# A helical minibinder against 6-carboxy-5,6,7,8-tetrahydropterin synthase

A phenylalanine, carried on a strand among leucines and histidines, marks the site examined here on 6-carboxy-5,6,7,8-tetrahydropterin synthase from Fusobacteriales. The target sequence may represent one domain of the protein, and the binder was a 65-residue miniprotein of two helices joined by a short loop. Nothing was measured: the structures were predicted, and each mutation's effect was inferred from how a model rated the interface.

Target sequence: MLINKKFKFDAAHLLPNHKGQCKNLHGHTYKLIVTCKGTMQNIGTSEGMIMDFSDLKKIIEDEIIKKFDHAFIVGTDSETEKDILRVLKKHNLKILELKNRSTAENISKYIFKKLKEVLLKKNIKLIEVTLYETETSFVRYAEE

Starting binder: GEEEELEELEEEIEEILEELIKVLKKMQKDGAPGEAMAKVIRMLIELLRLRREVRAAAEERRRRQ

Backbone model:
């Protein structure tokens, strides 16, 4: 049985070009879809469910949404972003650091890896993360 | 002189930086759209670039004295 849960968050990010210019500095309202698989419960208050949608919602909100929402997503492998990161940290602004460029591909991969660990502890298999930057532009990330 | 003008410019830049930081903090707290935050961050990045240029010019001026 597959379960899907949808979320939204607003964030800004920078993708410097090869000259370090800030031409790709944008904000998006991202739509996140998390697809899970699990065994239906046979006993207890969750009988007939893989898990309570409220529990799944809380996990994803705590691990992802609360950290990403209204944050500046900063890639730490760029000299251009290192300077802005230093200033944002000095002033305690909300940031989300990535080791790589803040592409939708890398953001979705980060979200998948973060959630995989937490959901596995709950005996829930994370199948796929889908991340929309716009209504028509999205990425799906899965691991085998 | 020119050195004094560079020092005044640097002070103005610092004041503007502080105001942009206050604006961005409020935007994050109040839940502003991501694109609005991006516009303010763009301003911050450009101002940081200008500050580096002014500091470099001021340093070069001191070395020639």
């Amino acid at each position: 049985m597959l379960i899907n849960k949808k979320f939204k968050f607003d964030a800004a990010h920078l993708l410097p070009n090869h000259k370090g210019q800030c031409k790709n500095l944008h904000g998006h309202t991202y739509k996140l879809i998390v697809t899970c698989k699990g065994t239906m419960q046979n006993i207890g208050t969750s009988e007939g469910m893989i898990m309570d949608f409220s529990d799944l919602k809380k996990i994803i909100e705590d691990e992802i949404i609360k950290k990403f929402d209204h944050a500046f997503i900063v890639g730490t492998d760029s000299e251009t972003e290192k300077d802005i990161l230093r200033v944002l940290k000095k002033h305690n602004l909300k940031i989300l650091e990535l080791k790589n460029r803040s592409t939708a591909e890398n953001i979705s991969k980060y979200i998948f890896k973060k959630l995989k660990e937490v959901l596995l502890k709950k005996n829930i298999k994370l199948i796929e993360v889908t991340l929309y930057e716009t209504e028509t532009s999205f990425v799906r990330y899965a691991e085998e | 002189g020119e050195e004094e003008e560079l020092e005044e410019l640097e002070e103005e830049i610092e004041e503007i930086l502080e105001e942009l930081i206050k604006v961005l903090k409020k935007m994050q707290k109040d839940g502003a759209p991501g694109e609005a935050m991006a516009k303010v961050i763009r301003m911050l990045i450009e101002l940081l670039r200008l500050r580096r240029e002014v500091r470099a010019a001021a340093e070069e001026r001191r070395r020639r004295q």

That phenylalanine is the target's F72. In the starting model, the binder's first helix lay against target H91, L93 and K94, and its loop met target H70. The second helix ran from target D10 and G27, past L25 and F72, to the target helix bearing D83, I84 and V87. Each trial was built on the best design so far, called the current lead, and compared with it. All mutations were in the binder.

## Along the second helix

Trial 1 made R49I, which left predicted binding essentially unchanged. Neither the arginine nor the isoleucine kept a steady contact with the target from this second-helix position. Trading a charge for a hydrophobic branch probably mattered little because neither had a partner, and the starting design remained the lead.

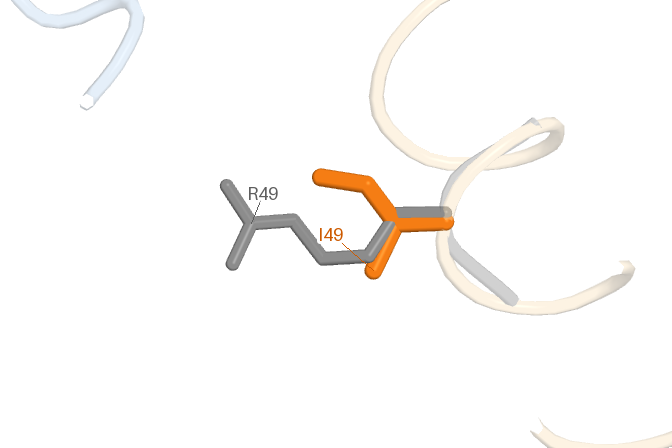
R49I, with the old side chain in gray and the new one in orange; target residues, blue in the close-ups, are too distant to be drawn here. These views use one predicted model apiece and draw its polar contacts as dashes; a bond that most other predictions lack is treated as absent in the text.

Trial 2 introduced G34A, and the predicted effect was positive. At the start of the second helix, the glycine had offered only a backbone hydrogen bond to target D10. Alanine kept that bond and also nestled against target D10, A11, A12 and G27, while binder M37 lost touch with A11. The methyl group plausibly filled a small gap, and alanine also favors a helix more than glycine does. G34A was carried forward.

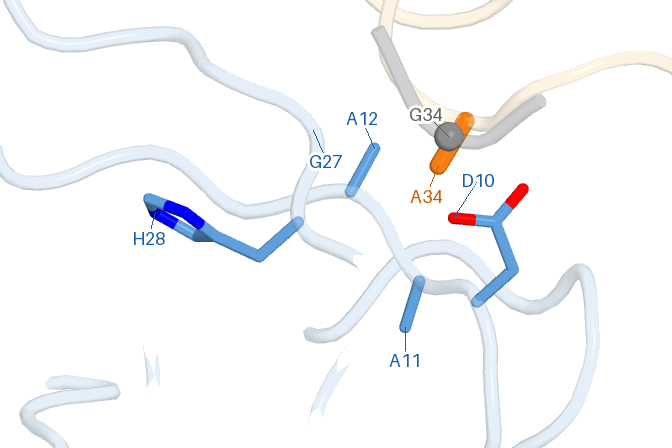
G34A beside target D10, A11, A12, G27 and H28.

In trial 3, I45V scored about level with the current lead. Valine, midway along the second helix, touched target C22 and I84 just as isoleucine had. The extra carbon of isoleucine seemed dispensable on this hydrophobic patch, and the lead stayed as it was.

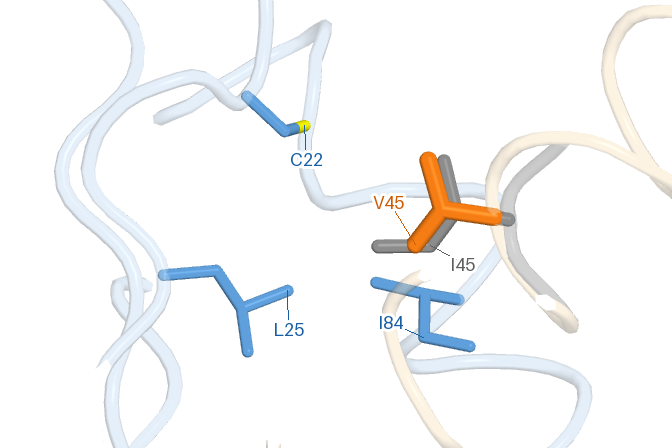
I45V with target C22, L25 and I84.

## The loop and the surface around target F72

Trial 4 paired Q28H with L44I, and the variant was far less likely to bind, by the model. Near the end of the first helix, binder Q28 had hydrogen bonded to the backbone of target H70 and K94, while binder L44 had rested against target I84. The variant could not be placed with confidence, so its contacts are unknown. A rigid histidine ring may be unable to reproduce the glutamine's bonds, but the altered branching at position 44 could also have contributed. Neither mutation was kept.

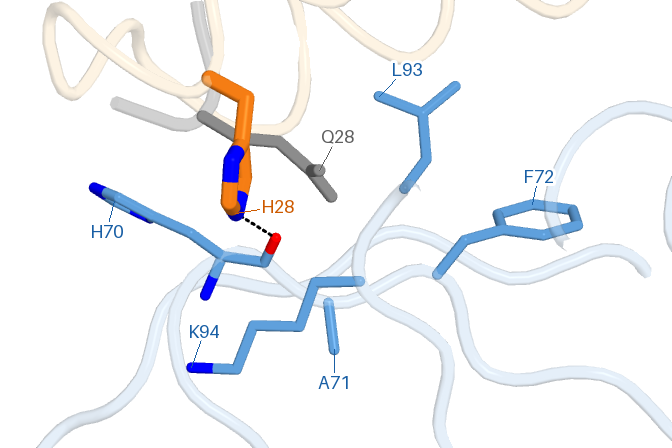
Q28H near target H70, A71, F72, L93 and K94.

Trial 5 combined G31L and I41F, which together were predicted to strengthen binding. In the loop, G31 had only grazed target H70, whereas leucine lay against it and made a backbone hydrogen bond to it. On the second helix, F41 retained the isoleucine's contacts with target L25, F72 and I84 and extended to L88. Binder L24 and Q28 also met target F72, while binder A34 gained target H28 but gave up A11, A12 and its bond to D10.

Both new side chains added nonpolar surface where the target could receive it, which may explain the gain, though the credit cannot be divided. This variant became the current lead.

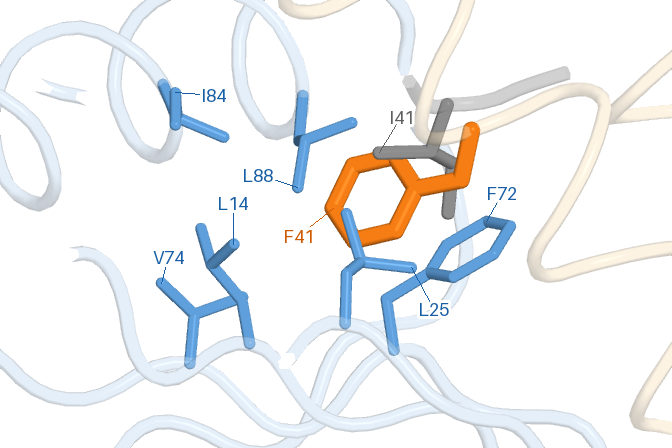
I41F among target L14, L25, F72, V74, I84 and L88.

With L31I and F41K in trial 6, the predicted effect was strongly negative. The model found no reliable arrangement to replace the one in which binder L31 met target H70 and binder F41 sat among target L25, F72, I84 and L88. Burying a lysine's charge among those hydrocarbon side chains should be costly, making F41K the likelier cause. Isoleucine's branch near the backbone might also have strained the loop. Both were discarded.

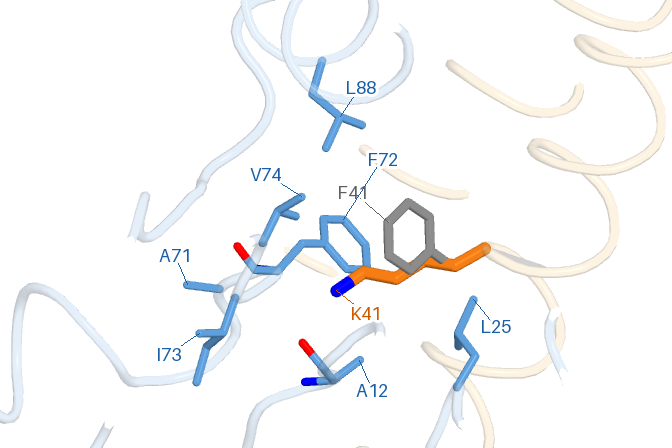
F41K laid onto the earlier design's pose, near target L25, F72, V74 and L88.

Trial 7 tested Q28W alone, and it scored far below the current lead. The glutamine had bonded to the backbone of target H70 and K94 while leaning against F72 and K94. With tryptophan, no dependable binding mode emerged. A slender amide can both donate and accept hydrogen bonds, and a bulky indole probably could neither fit the space nor satisfy the same backbone groups. Q28 stayed.

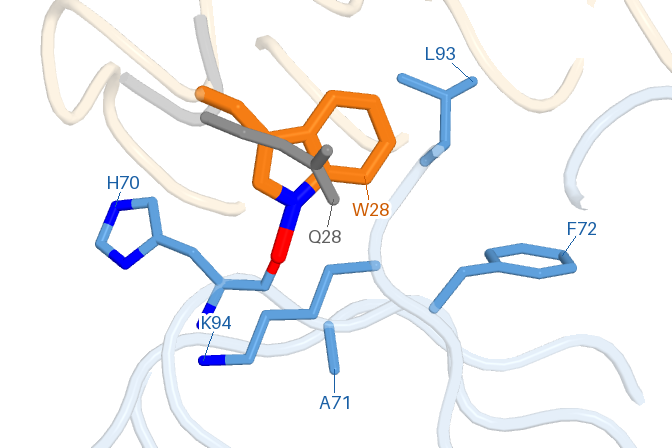
Q28W beside target H70, A71, F72, L93 and K94.

Trial 8 made F41L, with a roughly neutral predicted effect. Leucine held on to target L25 and F72 but no longer reached I84 or L88. Nearby contacts shifted, with binder M37 gaining target F72 and binder A38 gaining target L25, perhaps in compensation. An aromatic ring was evidently not essential at position 41, which also cautions against crediting trial 5 to phenylalanine alone. The lead retained F41.

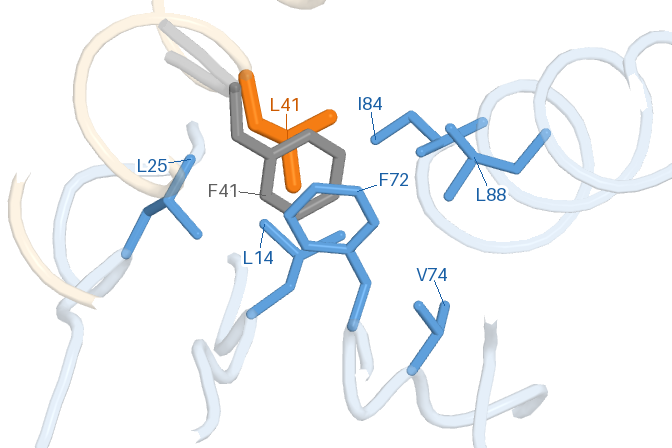
F41L among target L14, L25, F72, V74, I84 and L88.

## The flanks and core of the helical face

Trial 9 reversed two charges with E18R and E46R, and was predicted to weaken binding. Neither position, one on each helix, had a steady target contact before or after. Elsewhere, binder A34 traded target G27 and H28 for A11 and a backbone bond to D10, and binder Q28 replaced binder K25 against target L93. These shifts do not clearly explain the loss. Longer-range electrostatics or altered charge pairing within the binder are possibilities, and the glutamates were retained.

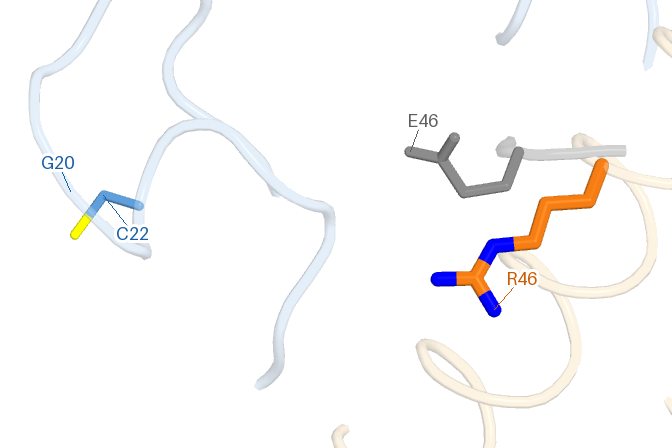
E46R with target G20 and C22.

Trial 10 joined Q28L to F41L, and the pair scored far below the current lead. The variant's position on the target was too uncertain for contacts to be read. Because F41L alone had been tolerated in the same lead, suspicion fell on Q28L, although the mutations might have interacted. Leucine is close to glutamine in size, but its side chain cannot hydrogen bond to the backbone of target H70 or K94. This suggested that position 28 needed polar chemistry as well as a suitable shape, and the variant was dropped.

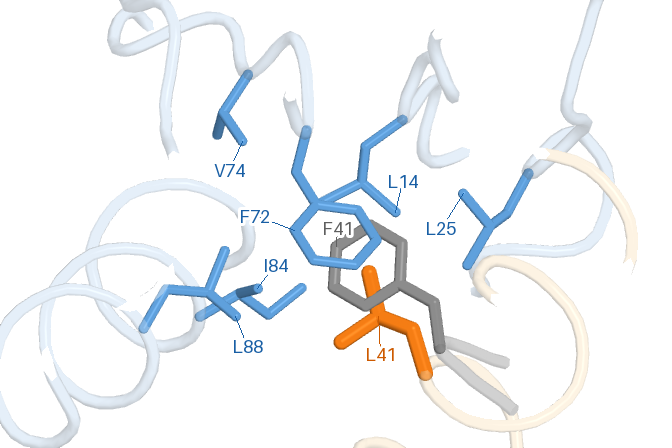
F41L, one of the two mutations, near target L25, F72, I84 and L88.

In trial 11, R49V made no appreciable difference to predicted binding. Like the isoleucine tried earlier, valine found no lasting partner on the target, and the arginine it replaced had none either. The lead was unchanged.

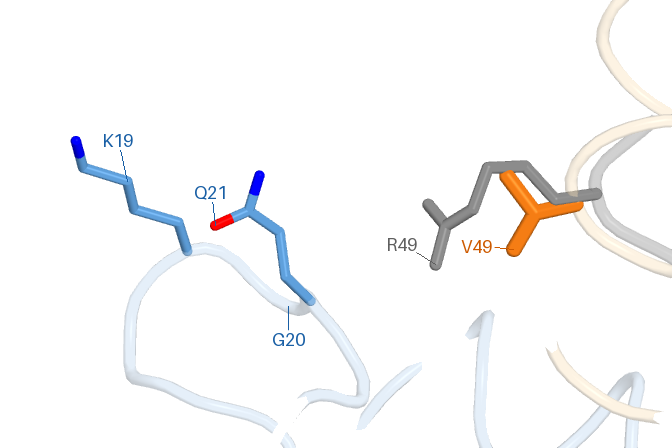
R49V near target K19, G20 and Q21.

Trial 12 installed E18W and F41W, and the design was less likely to bind, by the model. W18 reached target H91, which the glutamate had not contacted. W41 kept the phenylalanine's partners and added target A12, H13 and V74. The broader contact therefore did not account for the result. The indole at position 41 may have crowded the site, or losing E18 may have hurt, a possibility shared with trial 9. Neither tryptophan was adopted.

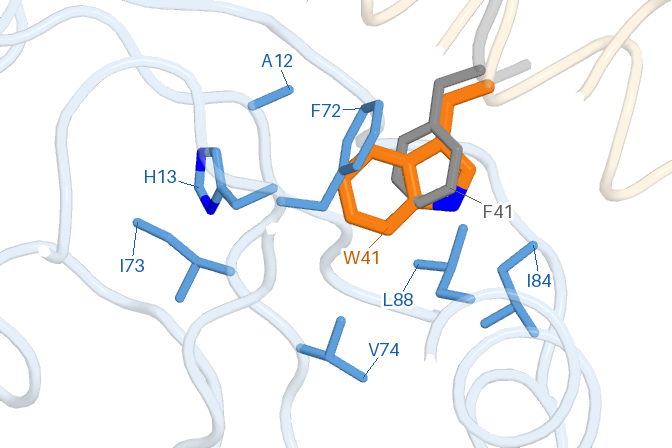
F41W among target A12, H13, F72, V74, I84 and L88.

Trial 13 made L44Y, which scored on a par with the current lead. The leucine had only brushed target L88, while tyrosine lay against target V87 and hydrogen bonded to H91. Among other shifts, binder Q28 lost target F72 and binder K25 lost target L93. Those losses may have offset the new bond, or a bond near solvent may have been worth little. L44 remained.

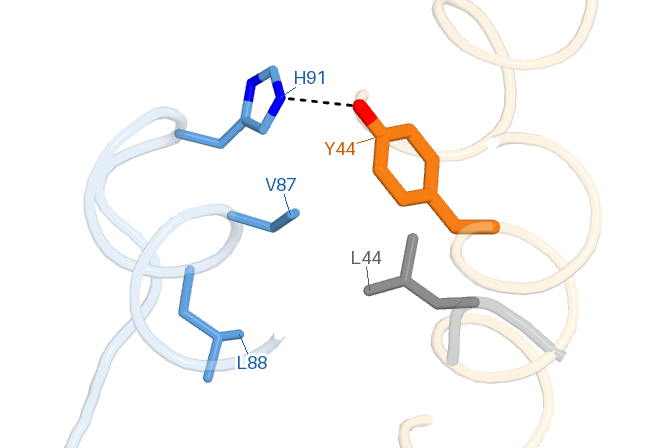
L44Y beside target V87, L88 and H91.

Trial 14 brought in L24E and L48K, and they were predicted to weaken binding sharply. Binder L24 had covered target F72 and L93 from the first helix, and binder L48 had met target V87 from the second. The model could not settle on a convincing complex for the variant. Each mutation put a charge where a leucine had faced hydrophobic surface, so either could have been responsible, and both were rejected.

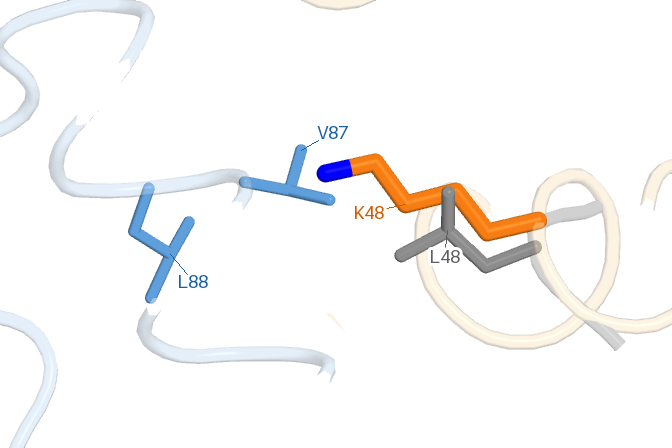
L48K laid onto the earlier design's pose, beside target V87 and L88.

## Target L25 and the helix from D83 to H91

Trial 15 combined R42K with I45V, and the result scored above the current lead. Binder R42 had hydrogen bonded to the backbone of target L25, whereas lysine simply lay against that residue. V45 kept target C22, L25 and I84 but lost L14, and binder L48 gained target I84.

The smaller side chains may have let the second helix seat more comfortably. I45V had been neutral in trial 3, but that was in an earlier lead, so the gain cannot be assigned to R42K. Both mutations were carried forward.

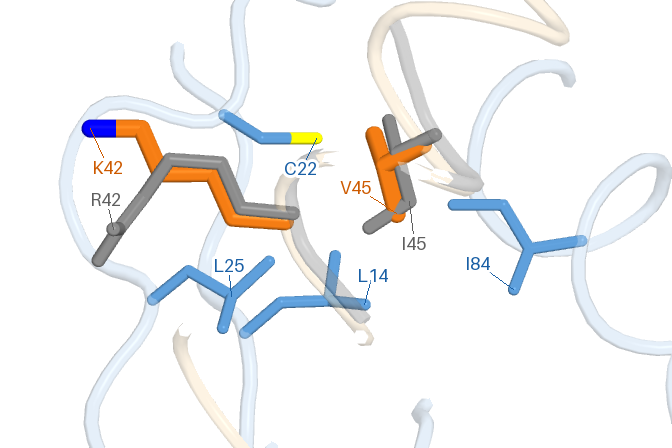
I45V and R42K with target L14, C22, L25 and I84.

For I21A in trial 16, the predicted effect was negligible. Alanine on the first helix still touched target H91, and binder E18 now did too. Binder K25 left H91 and moved its hydrogen bond to the backbone of target N92. This edge of the interface appeared able to rearrange around a smaller residue, and the lead did not change.

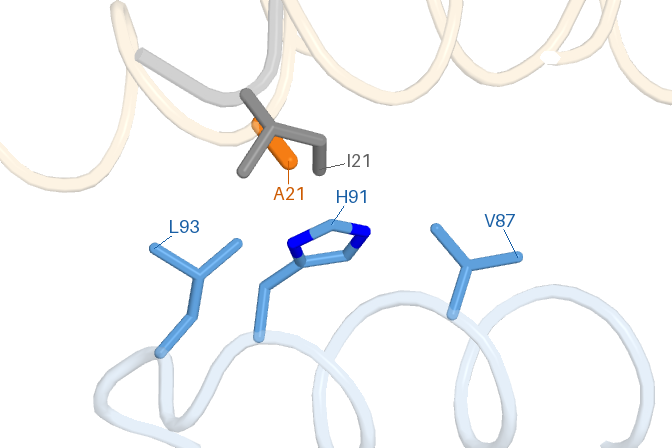
I21A near target V87, H91 and L93.

Trial 17 made L9R and L48V, leaving the design about as likely to bind as before, by the model. Position 9, early in the first helix, had no steady target contact with either side chain. At position 48, leucine had touched target I84 and V87, while valine touched D83 and I84. This looked like an even exchange of contacts, and the variant was not taken forward.

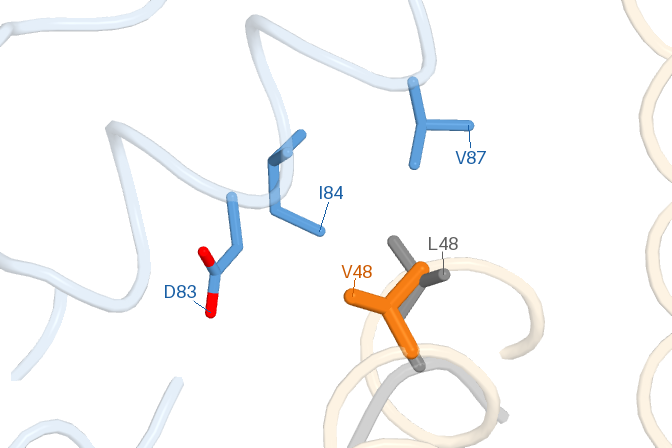
L48V against target D83, I84 and V87.

Trial 18 put I21A and L48V together, and the predicted effect was positive. Binder A21 stayed against target H91, which gained binder E18 as a neighbor and lost its contact and hydrogen bond with binder K25. V48 again exchanged target V87 for D83, and binder L44 now rested against target V87 and L88.

Neither mutation had helped in its previous trial, though L48V had then been accompanied by L9R. Trimming both side chains may have allowed the binder to settle closer to the target helix, bringing L44 into play. This variant became the lead.

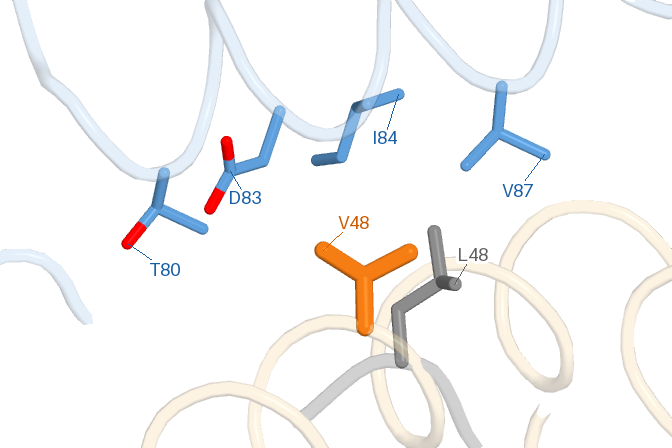
L48V beside target T80, D83, I84 and V87.

## What the predictions favor on this target

The best design overall came from trial 18 and carried I21A, G31L, G34A, I41F, R42K, I45V and L48V. It scored far above the starting binder, and its predicted interface was confident.

Final binder: GEEEELEELEEEIEEILEELAKVLKKMQKDLAPAEAMAKVFKMLVELVRLRREVRAAAEERRRRQ

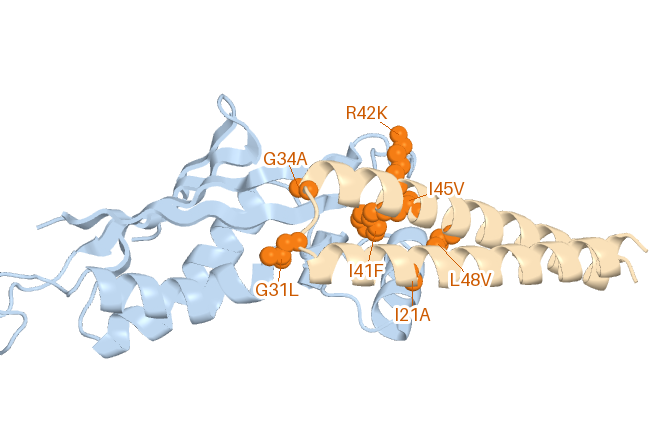
The whole final complex, with the target in pale blue, the binder in pale orange and side chains that differ from the start as orange spheres.

The predictions favored glutamine at binder position 28, where it bonded to the backbone of target H70 and K94. Every variant that replaced it fared far worse, although only tryptophan was tested alone. They also favored a hydrophobic center around target L25, F72, I84, L88 and L93, covered by binder L24 and by phenylalanine or leucine at position 41.

Around that center, the model preferred modest side chains. Alanine at binder position 34 gave a gain by itself near target D10 and G27. Binder L31 against target H70, K42 and V45 against target L25, and A21 and V48 along the target helix all arrived in successful pairs, so they are best supported in those combinations. In the final model, binder R52 formed a salt bridge with target D83 and a hydrogen bond to T80, but it was never varied. Binder R49 bonded to the backbone of target G20, though it had been replaceable in earlier leads.

The predictions argued against charges at binder positions 24, 41 and 48, against reversing E18 and E46 together, and against the tryptophan pair at 18 and 41, with the caveat that all of these were tested in pairs. Overall, they favored an intact Q28 and a close hydrophobic fit over extra bulk.